# Redesigning a minibinder against a transpeptidase-transglycosylase

The starting design was a four-helix minibinder of 91 residues, seated against a largely helical face of a transpeptidase-transglycosylase from Campylobacterales. All structures and binding outcomes described here were computed from models of the complex, not measured.

Target sequence, possibly one domain of the protein: MSLHNKWENLLDKINKSKENICIVPENSELLRLLIAGEDHRFKFHSGVDVIALLRASWKTLILNKREGGSTIAMQLVRVVTGKYDKTLHRKLEEIFLAYKLTKHISKQEILSLYLSIAYFGWNMHGLKQACKSLKLNLNNLTLEESAGLIARLKYPEPKNISKNRNIQIEHRAKYILKRYDTLNIKDRYDSI

Starting binder sequence: QPLSPRIGYNMLKFLAMGLSGEDEEEVDEEGEELLAAFEAAAEKSDGEVSEELFKPLSLAAKVANGEDFDEEEVQAFFDSQFDAFEELLEQ

Modelled complex:
């Protein structure tokens, strides 16, 4: 299948996903925590964070240390396409598709759509269902509640949560809050 | 400034290896082959060509070691190259 055909398939799926998009206020703390935790250069790049990928490539190939370099746009492509295979070809496609997507839809749409369809855990498909399952008010989330939601993107909540998974989610949430403060995201990203 | 198709493809492959750290697997044979290809090309070329062939590796070293570099300039360089990558991905 050509890259053009894969792009058209992605666009069809993106448009279908927009029909049930969860509207998140543009300058909400939830979006700022998402950026701080998952893609802190989100405002500067066009779907592909070359600095993060260069650093991650060096660490992976030279230092033999695992570090990921994916952006929110790349994660969105992965969720929408359902392609998670570990081949270099899939990774190349994801980079290119994320780049094209970011030139085609707004950055606000990328953030809202990702949260609308991302996996937060068992019975937590998308932000709205995650809030319902955790008994959270999407329209009035505390900073800690928001960090906990974003933490579940890396550590999805299983059906039967263990003490160890609880610790992983809590540690990730604290890390996200620390990055939010350290990077001064609140003052630098007043509008997205 | 687009690179030759072979050099551009190797740069894209190196960039894509930055996603491998999200996997549970160690650096694979393809990553080792990529490094060997860069070393072989450098031995074959003079200084000007060899520096261009090592550009993504040199930039990655600068980033990982905390050396000074212009993030916006590096990002813009690769953004300008992504349009040329379309033909490489279809090969």
């Amino acid at each position: 299948m050509s890259l053009h055909n894969k792009w058209e398939n992605l666009l069809d799926k993106i448009n279908k996903s927009k029909e049930n998009i969860c509207i998140v206020p543009e300058n909400s703390e939830l979006l700022r925590l998402l950026i701080a935790g998952e893609d802190h250069r989100f405002k500067f790049h066009s779907g592909v964070d070359v600095i993060a990928l260069l650093r991650a490539s060096w660490k992976t190939l030279i230092l033999n240390k695992r570090e990921g370099g994916s952006t929110i746009a790349m994660q969105l492509v992965r969720v929408v396409t359902g392609k998670y295979d570990k081949t270099l070809h899939r990774k190349l496609e994801e980079i290119f598709l994320a780049y094209k997507l970011t030139k085609h839809i707004s950055k606000q749409e990328i953030l809202s759509l990702y949260l609308s369809i991302a996996y937060f855990g068992w019975n937590m498909h998308g932000l709205k269902q995650a809030c319902k399952s955790l008994k959270l008010n999407l329209n009035n989330l505390t900073l800690e509640e928001s960090a906990g939601l974003i933490a579940r993107l890396k550590y999805p909540e299983p059906k039967n949560i263990s003490k160890n998974r609880n610790i992983q989610i809590e540690h990730r949430a604290k890390y996200i809050l620390k990055r939010y403060d350290t990077l001064n995201i609140k003052d630098r990203y007043d509008s997205i | 400034q687009p690179l030759s198709p072979r050099i551009g493809y190797n740069m894209l492959k190196f960039l894509a290896m930055g996603l491998s750290g999200e996997d549970e697997e160690e650096v694979d044979e393809e990553g080792e082959e990529l490094l060997a290809a860069f070393e072989a090309a450098a031995e074959k070329s003079d200084g000007e060509v060899s520096e261009e062939l090592f550009k993504p590796l040199s930039l990655a070293a600068k980033v990982a070691n905390g050396e000074d570099f212009d993030e916006e300039e590096v990002q813009a360089f690769f953004d300008s190259q992504f349009d040329a990558f379309e033909e490489l991905l279809e090969q």

Binder helix 1 laid Phe14, Leu15 and Leu19 against hydrophobic target residues including Leu53, Leu54, Leu61 and Ile95, while its Gly18 and Glu22 hydrogen-bonded to the target loop around Gly69. Helix 3 rested on target Trp58, and helix 4 covered target Val50, Ile51, Phe96 and Tyr99.

Each step altered the best design so far, called the template, and was judged against it.

## Step 1: Gly18→Leu

Gly18→Leu rendered the binder less potent in predicted binding. In helix 1, the glycine backbone had hydrogen-bonded to target Ser57 and Gly69. Leucine packed against target Ser57 and Leu61 but lost those bonds, and binder Phe14 lost its hold on target Leu54 and Ser57. A side chain here probably hindered the close approach of the backbone.

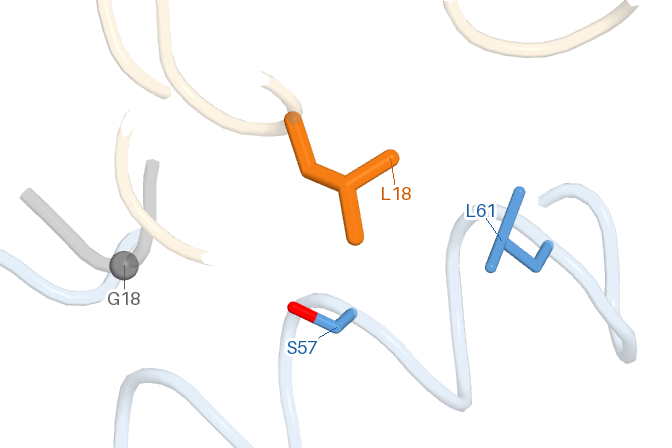
Gly18→Leu with the old binder laid onto the new pose, showing the old residue in gray, the new in orange, and target Ser57 and Leu61 in blue. These views use one predicted model apiece and draw its polar contacts as dashes; some don't hold up in repeat predictions, and the text doesn't count them.

## Step 2: Gly18→Ser and Gln75→Arg

For Gly18→Ser with Gln75→Arg, the model indicated greatly impaired binding. Gln75, in helix 4, had hydrogen-bonded to the backbone of target Val48 and Val50, so both changes affected polar anchors. The variant could not be placed reliably, and neither change could be singled out.

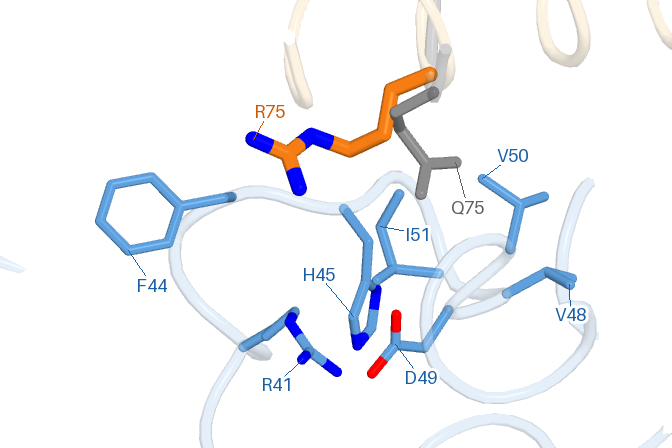
Gln75→Arg with target Arg41, Phe44, His45, Val48 and Val50.

## Step 3: Leu12→Glu and Leu15→Phe

When binding was computed for Leu12→Glu with Leu15→Phe, the result was a large loss. In helix 1, Leu12 had grazed target Leu92, and Leu15 had nestled among target Val50, Leu53 and Leu54. No dependable pose emerged. A charge near hydrophobic surface or an oversized ring could have been responsible.

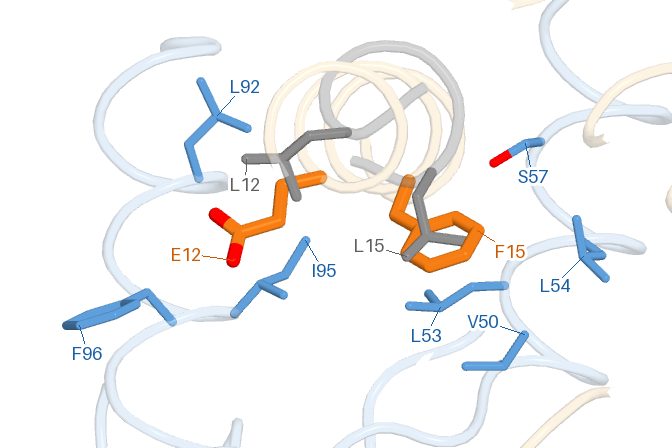
Leu12→Glu and Leu15→Phe with target Val50, Leu53, Leu54 and Leu92.

## Step 4: Ala60→Gly

Ala60→Gly left predicted binding neither stronger nor weaker, and the template stayed. This helix 3 alanine had packed against target Leu54 and Trp58, which glycine scarcely reached. The methyl group apparently contributed little.

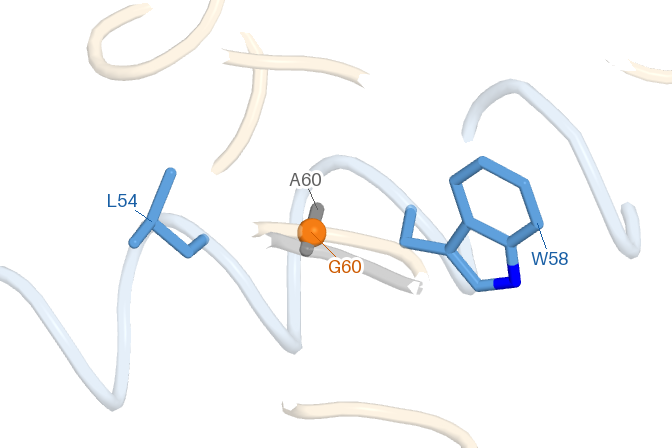
Ala60→Gly beside target Leu54 and Trp58.

## Step 5: Leu15→Asn and Ala60→Met

Modelling Leu15→Asn with Ala60→Met gave severely impaired binding. Both original residues had contacted target Leu54, but the variant had no trustworthy pose. Polar asparagine plausibly suited that hydrophobic patch poorly, although crowding by methionine could not be excluded.

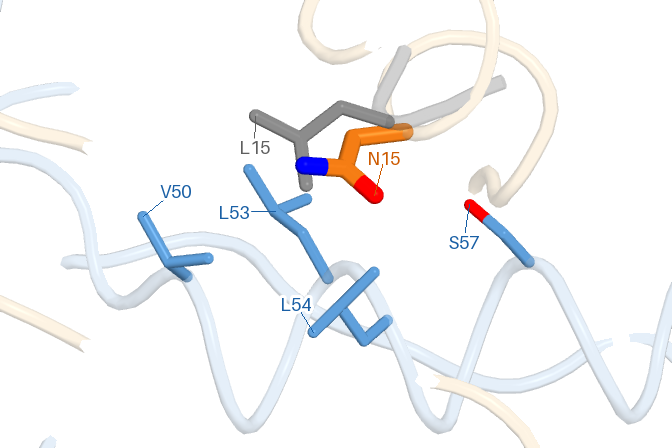
Leu15→Asn with target Val50, Leu53, Leu54 and Ser57.

## Step 6: Gly31→Arg, Leu34→Ile and Phe82→Leu

Predicted binding for Gly31→Arg, Leu34→Ile and Phe82→Leu showed a gain over the template. In helix 2, Gly31 had only brushed target Leu61. Arginine reached across to hydrogen-bond with the backbone of target Thr60 and Leu61 and to pack against target Leu61 and Asn64. Its long side chain suits such a site, since carbonyls near a helix end often lack partners.

Binder Ile34 lightly touched target Leu88, while in helix 4, Leu82 exchanged target Val48 and Val50 for Phe96 and kept Tyr99. No change could be credited alone, and all three were carried forward.

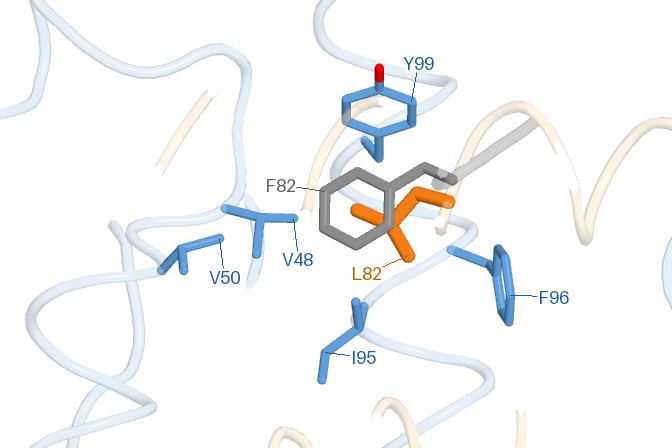
Phe82→Leu with target Val48, Val50, Phe96 and Tyr99.

## Step 7: Gly18→Ala, Ser50→Asp and Ala61→Glu

Gly18→Ala, Ser50→Asp and Ala61→Glu made the binder less potent in the model. Ala18 packed against target Leu53 and Ala56 and kept the bond to target Ser57, but lost the one to Gly69. In helix 3, position 50 still made no lasting contact and position 61 stayed on target Trp58, leaving Ala18 the likeliest cause.

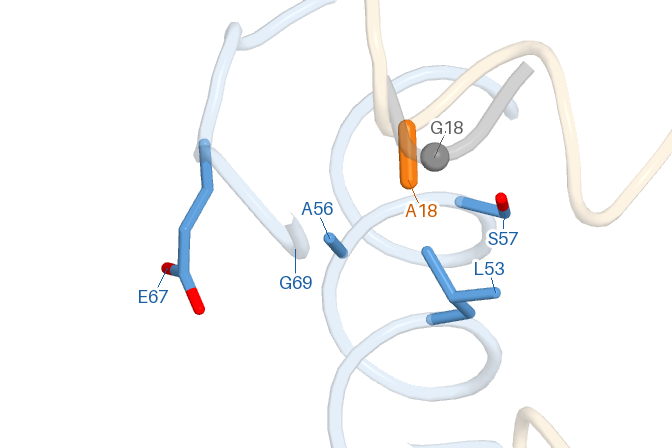
Gly18→Ala with target Leu53, Ala56, Ser57 and Gly69.

## Step 8: Arg31→Gly, Glu73→Lys and Glu86→Asp

The prediction for Arg31→Gly, Glu73→Lys and Glu86→Asp was sharply impaired binding. The hydrogen bonds from Arg31 to target Thr60 and Leu61 vanished, and the binder shifted, bringing its Glu30 near the like charge of target Glu93. In helix 4, Lys73 stayed clear of the target and Asp86 gained a salt bridge to target Lys100. Losing the arginine probably outweighed that gain.

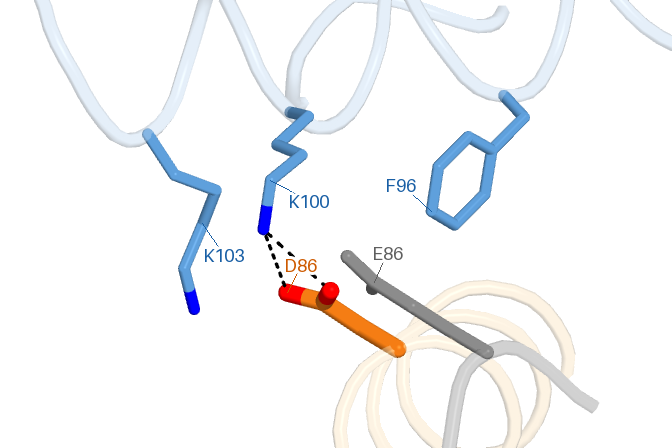
Glu86→Asp with target Phe96, Lys100 and Lys103.

## Step 9: Gly21→Trp and Leu57→Trp

Computed binding for Gly21→Trp with Leu57→Trp came out as a loss relative to the template. Both positions had been marginal to the interface. Trp21 in helix 1 now lay against target Lys91, and Trp57 in helix 3 against target Trp58, Leu61 and Ile62. However, binder Phe14 and Met17 lost contacts, suggesting that the large rings disturbed existing packing.

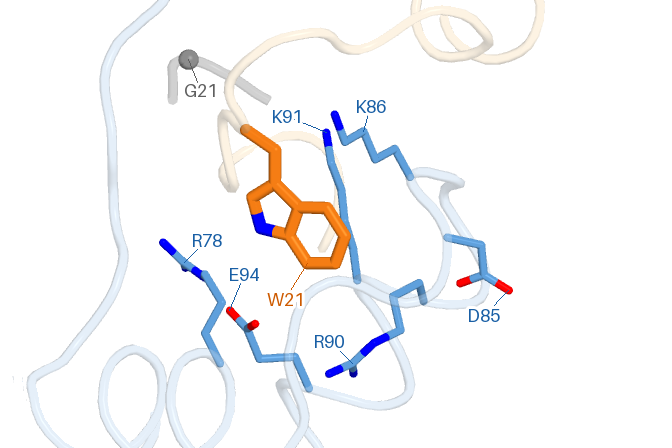
Gly21→Trp with target Arg78, Lys86 and Lys91, the old binder laid onto the new pose.

## Step 10: Gly18→Ala

Gly18→Ala alone rendered the binder far less potent in predicted binding. No reliable pose remained to show what became of the bonds to target Ser57 and Gly69. Even a methyl group seemed unwelcome here, perhaps through crowding or a changed backbone preference. The contacts did not explain why the same change cost less in step 7.

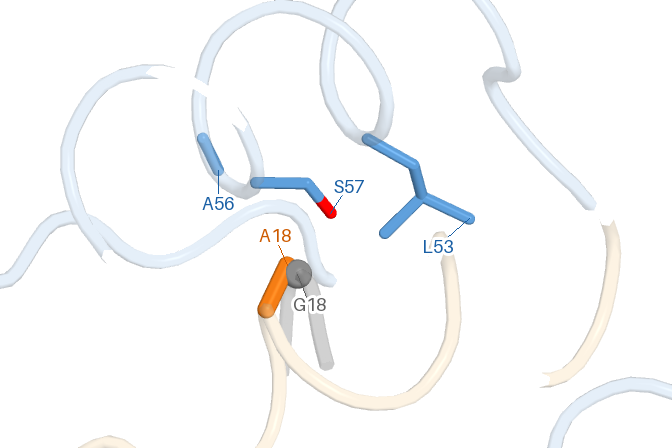
Gly18→Ala with target Leu53, Ala56 and Ser57.

## Step 11: Leu15→Ile and Ala61→Glu

For Leu15→Ile with Ala61→Glu, the model indicated essentially unaltered binding, and neither was kept. Position 15 moved its packing from target Leu53 to Leu54 and retained its backbone bond to target Ser57. Glu61 rested on target Trp58 as alanine had. An aliphatic residue of leucine's size thus appeared acceptable at position 15.

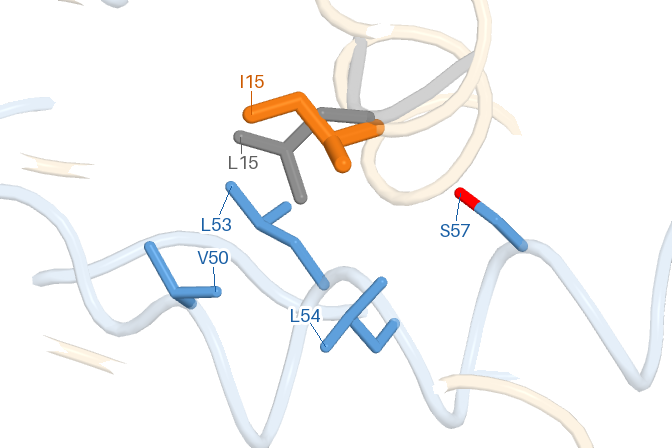
Leu15→Ile with target Val50, Leu53, Leu54 and Ser57.

## Step 12: Gly18→Trp, Ala64→Phe and Glu71→Ile

When binding was modelled for Gly18→Trp, Ala64→Phe and Glu71→Ile, the result was a heavy loss. Ala64 in helix 3 had contacted target Arg55 and Trp58, and Glu71 in helix 4 had contacted target Ile51. The new placement was uncertain, but the earlier losses at Gly18 made tryptophan the leading suspect.

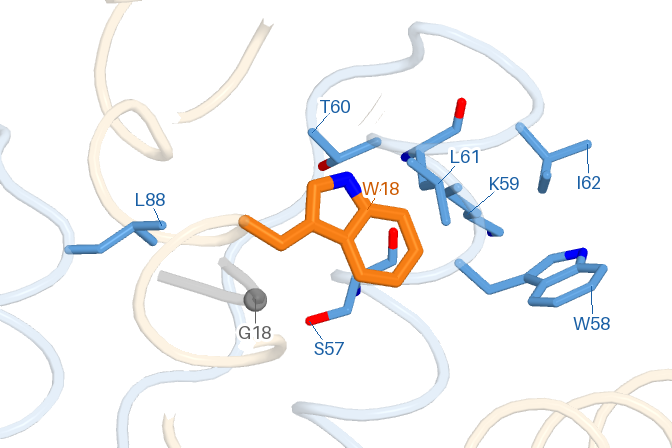
Gly18→Trp with target Ser57, Trp58 and Leu61, the variant laid onto the earlier design's pose.

## Step 13: Arg31→Met and Gln75→Arg

Arg31→Met with Gln75→Arg lowered the binder's expected potency. Methionine still packed against target Leu61, but its side chain could not donate arginine's hydrogen bonds. Arg75 reached target Phe44 and His45 while placing its positive charge near target Arg41. The missing bonds, the repulsion or both could have caused the decline.

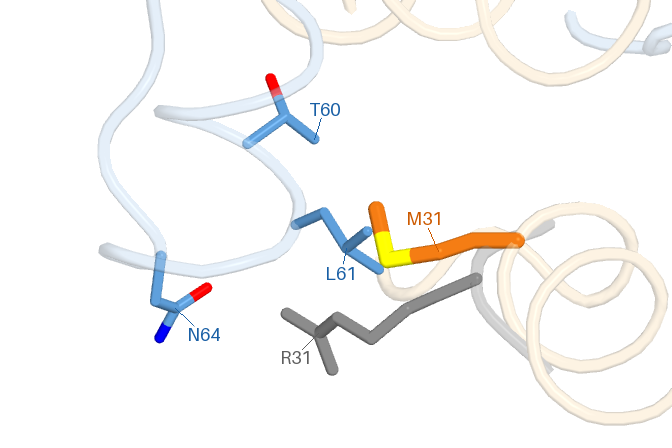
Arg31→Met with target Thr60, Leu61 and Asn64.

## Step 14: Leu15→Lys, Gly18→Ala and Glu71→Ile

Modelling Leu15→Lys, Gly18→Ala and Glu71→Ile gave greatly impaired binding. No convincing arrangement of the complex was found. Ala18 alone had already produced a large loss, and lysine put a charge where leucine had met target Leu53. Little could therefore be learned about Ile71.

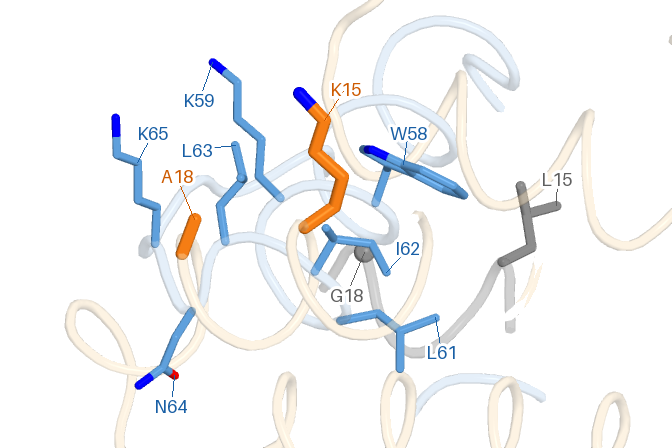
Leu15→Lys and Gly18→Ala with target Trp58, Leu61 and Ile62, the variant laid onto the earlier design's pose.

## Step 15: Phe77→Tyr

Computed binding for Phe77→Tyr showed a gain, and this variant became the template. Neither residue at this helix 4 position made steady contact with the target. Elsewhere, binder Leu12, Met17 and Val63 gained packing against target Phe96, Leu88 and Leu54, respectively. The added hydroxyl may have adjusted how the helices sat, but no direct contact explained the gain.

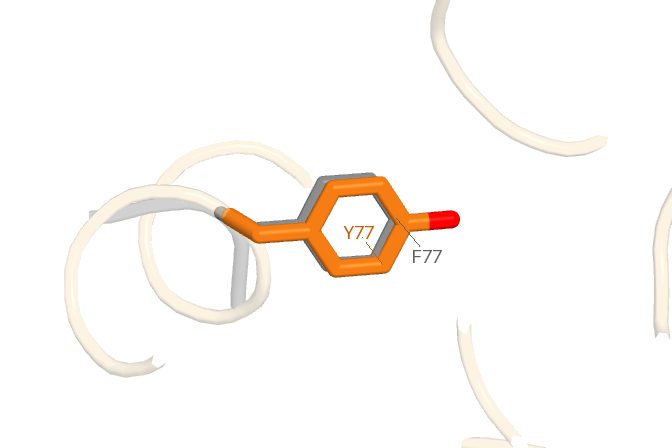
Phe77→Tyr, with no target residue close enough to be drawn.

## Step 16: Glu90→Asp

Glu90→Asp made the binder neither more nor less potent in the model and was not retained. In the terminal loop, glutamate had skimmed target Lys100, whereas aspartate skimmed target Leu3 and His4. Exchanging acids at this fringe seemed to matter little.

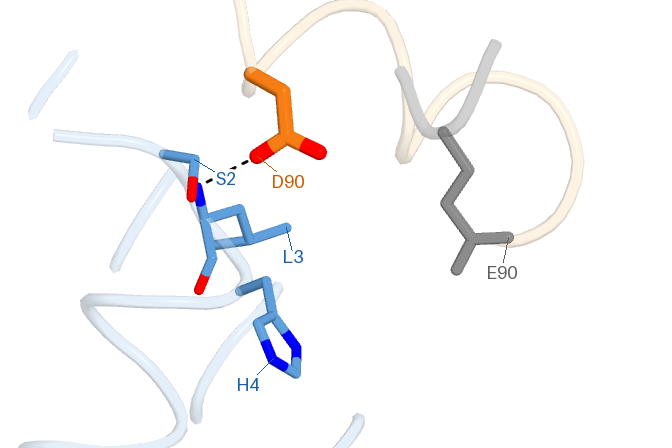
Glu90→Asp with target Ser2, Leu3 and His4, the old binder laid onto the new pose.

## Step 17: Glu26→Asp and Glu71→Ile

The prediction for Glu26→Asp with Glu71→Ile was improved binding, and both entered the template. Position 71 gave up a salt bridge to target Arg41, kept target Ile51 and gained target Phe44, a hydrophobic pairing suited to isoleucine.

In the loop after helix 1, Glu26 had hardly reached target Arg66, whereas Asp26 made a backbone hydrogen bond to target Lys86. That lysine also gained packing from binder Glu25 and a salt bridge from binder Glu30, while losing contact with binder Asp23. Either site could have supplied the benefit.

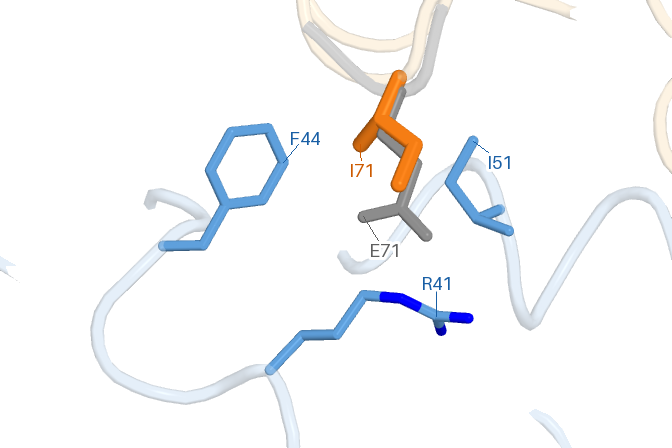
Glu71→Ile with target Arg41, Phe44 and Ile51.

## Step 18: Val74→Met

Modelled binding for Val74→Met showed a loss relative to the template. In helix 4, valine had packed against target Ile51. Methionine also reached target Leu54, but binder Val63 lost its contact with target Ile51, suggesting that the longer chain crowded a space already filled.

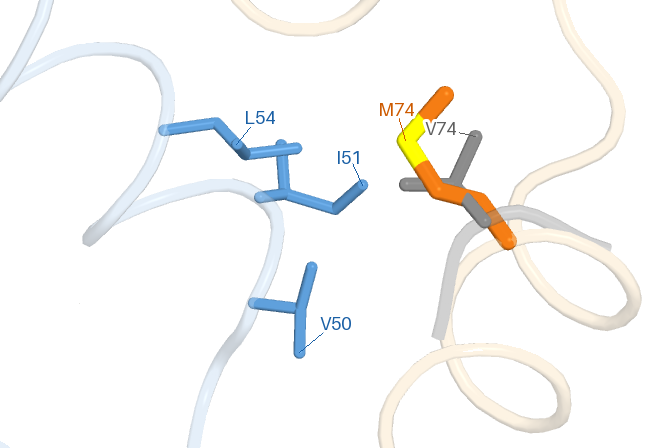
Val74→Met with target Val50, Ile51 and Leu54.

## The final design

The best design came from step 17 and carried Glu26→Asp, Gly31→Arg, Leu34→Ile, Glu71→Ile, Phe77→Tyr and Phe82→Leu. It was predicted to bind far better than the start, with a confidently modelled interface.

Final binder sequence: QPLSPRIGYNMLKFLAMGLSGEDEEDVDEEREEILAAFEAAAEKSDGEVSEELFKPLSLAAKVANGEDFDIEEVQAYFDSQLDAFEELLEQ

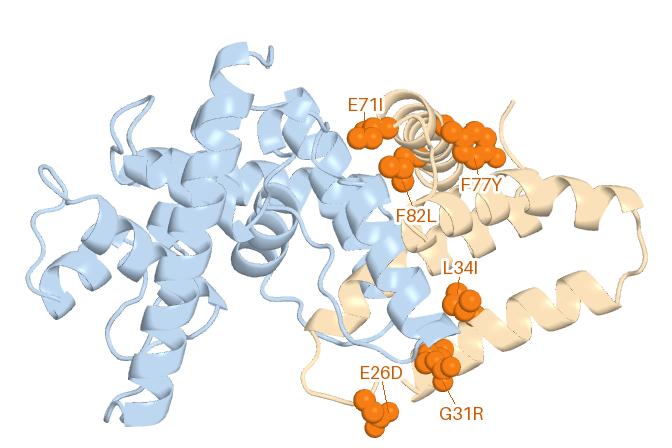
The whole final complex, with the target pale blue, the binder pale orange and side chains that differ from the start as orange spheres.

## What this target wants from a binder

The predictions favored a binder whose helix 1 approached the target closely. Glycine at binder position 18, bonded to the backbone of target Gly69, was the clearest preference, since every variant replacing it fared worse. Position 15 accepted leucine or isoleucine, while aromatic, polar and charged replacements appeared only in losing combinations. Binder Phe14, Leu19 and Phe78 supplied hydrophobic packing, and Glu22 and Asp23 paired with target Arg78 and Lys91, although none of these was varied.

Around that core, the favored binders had Arg31 donating hydrogen bonds to the target backbone, an acidic loop beside target Lys86, Ile71 on target Phe44 and Ile51, and Leu82 on target Phe96 and Tyr99. The changes behind these features arrived in groups, so their separate contributions remained uncertain. Single changes supported compact valine at binder position 74 and, apparently through an indirect effect, tyrosine at 77.

The predictions argued against any side chain at binder position 18 and, more tentatively, against removing Arg31, placing a positive charge near target Arg41, or adding bulk that gained new contacts at the expense of established ones.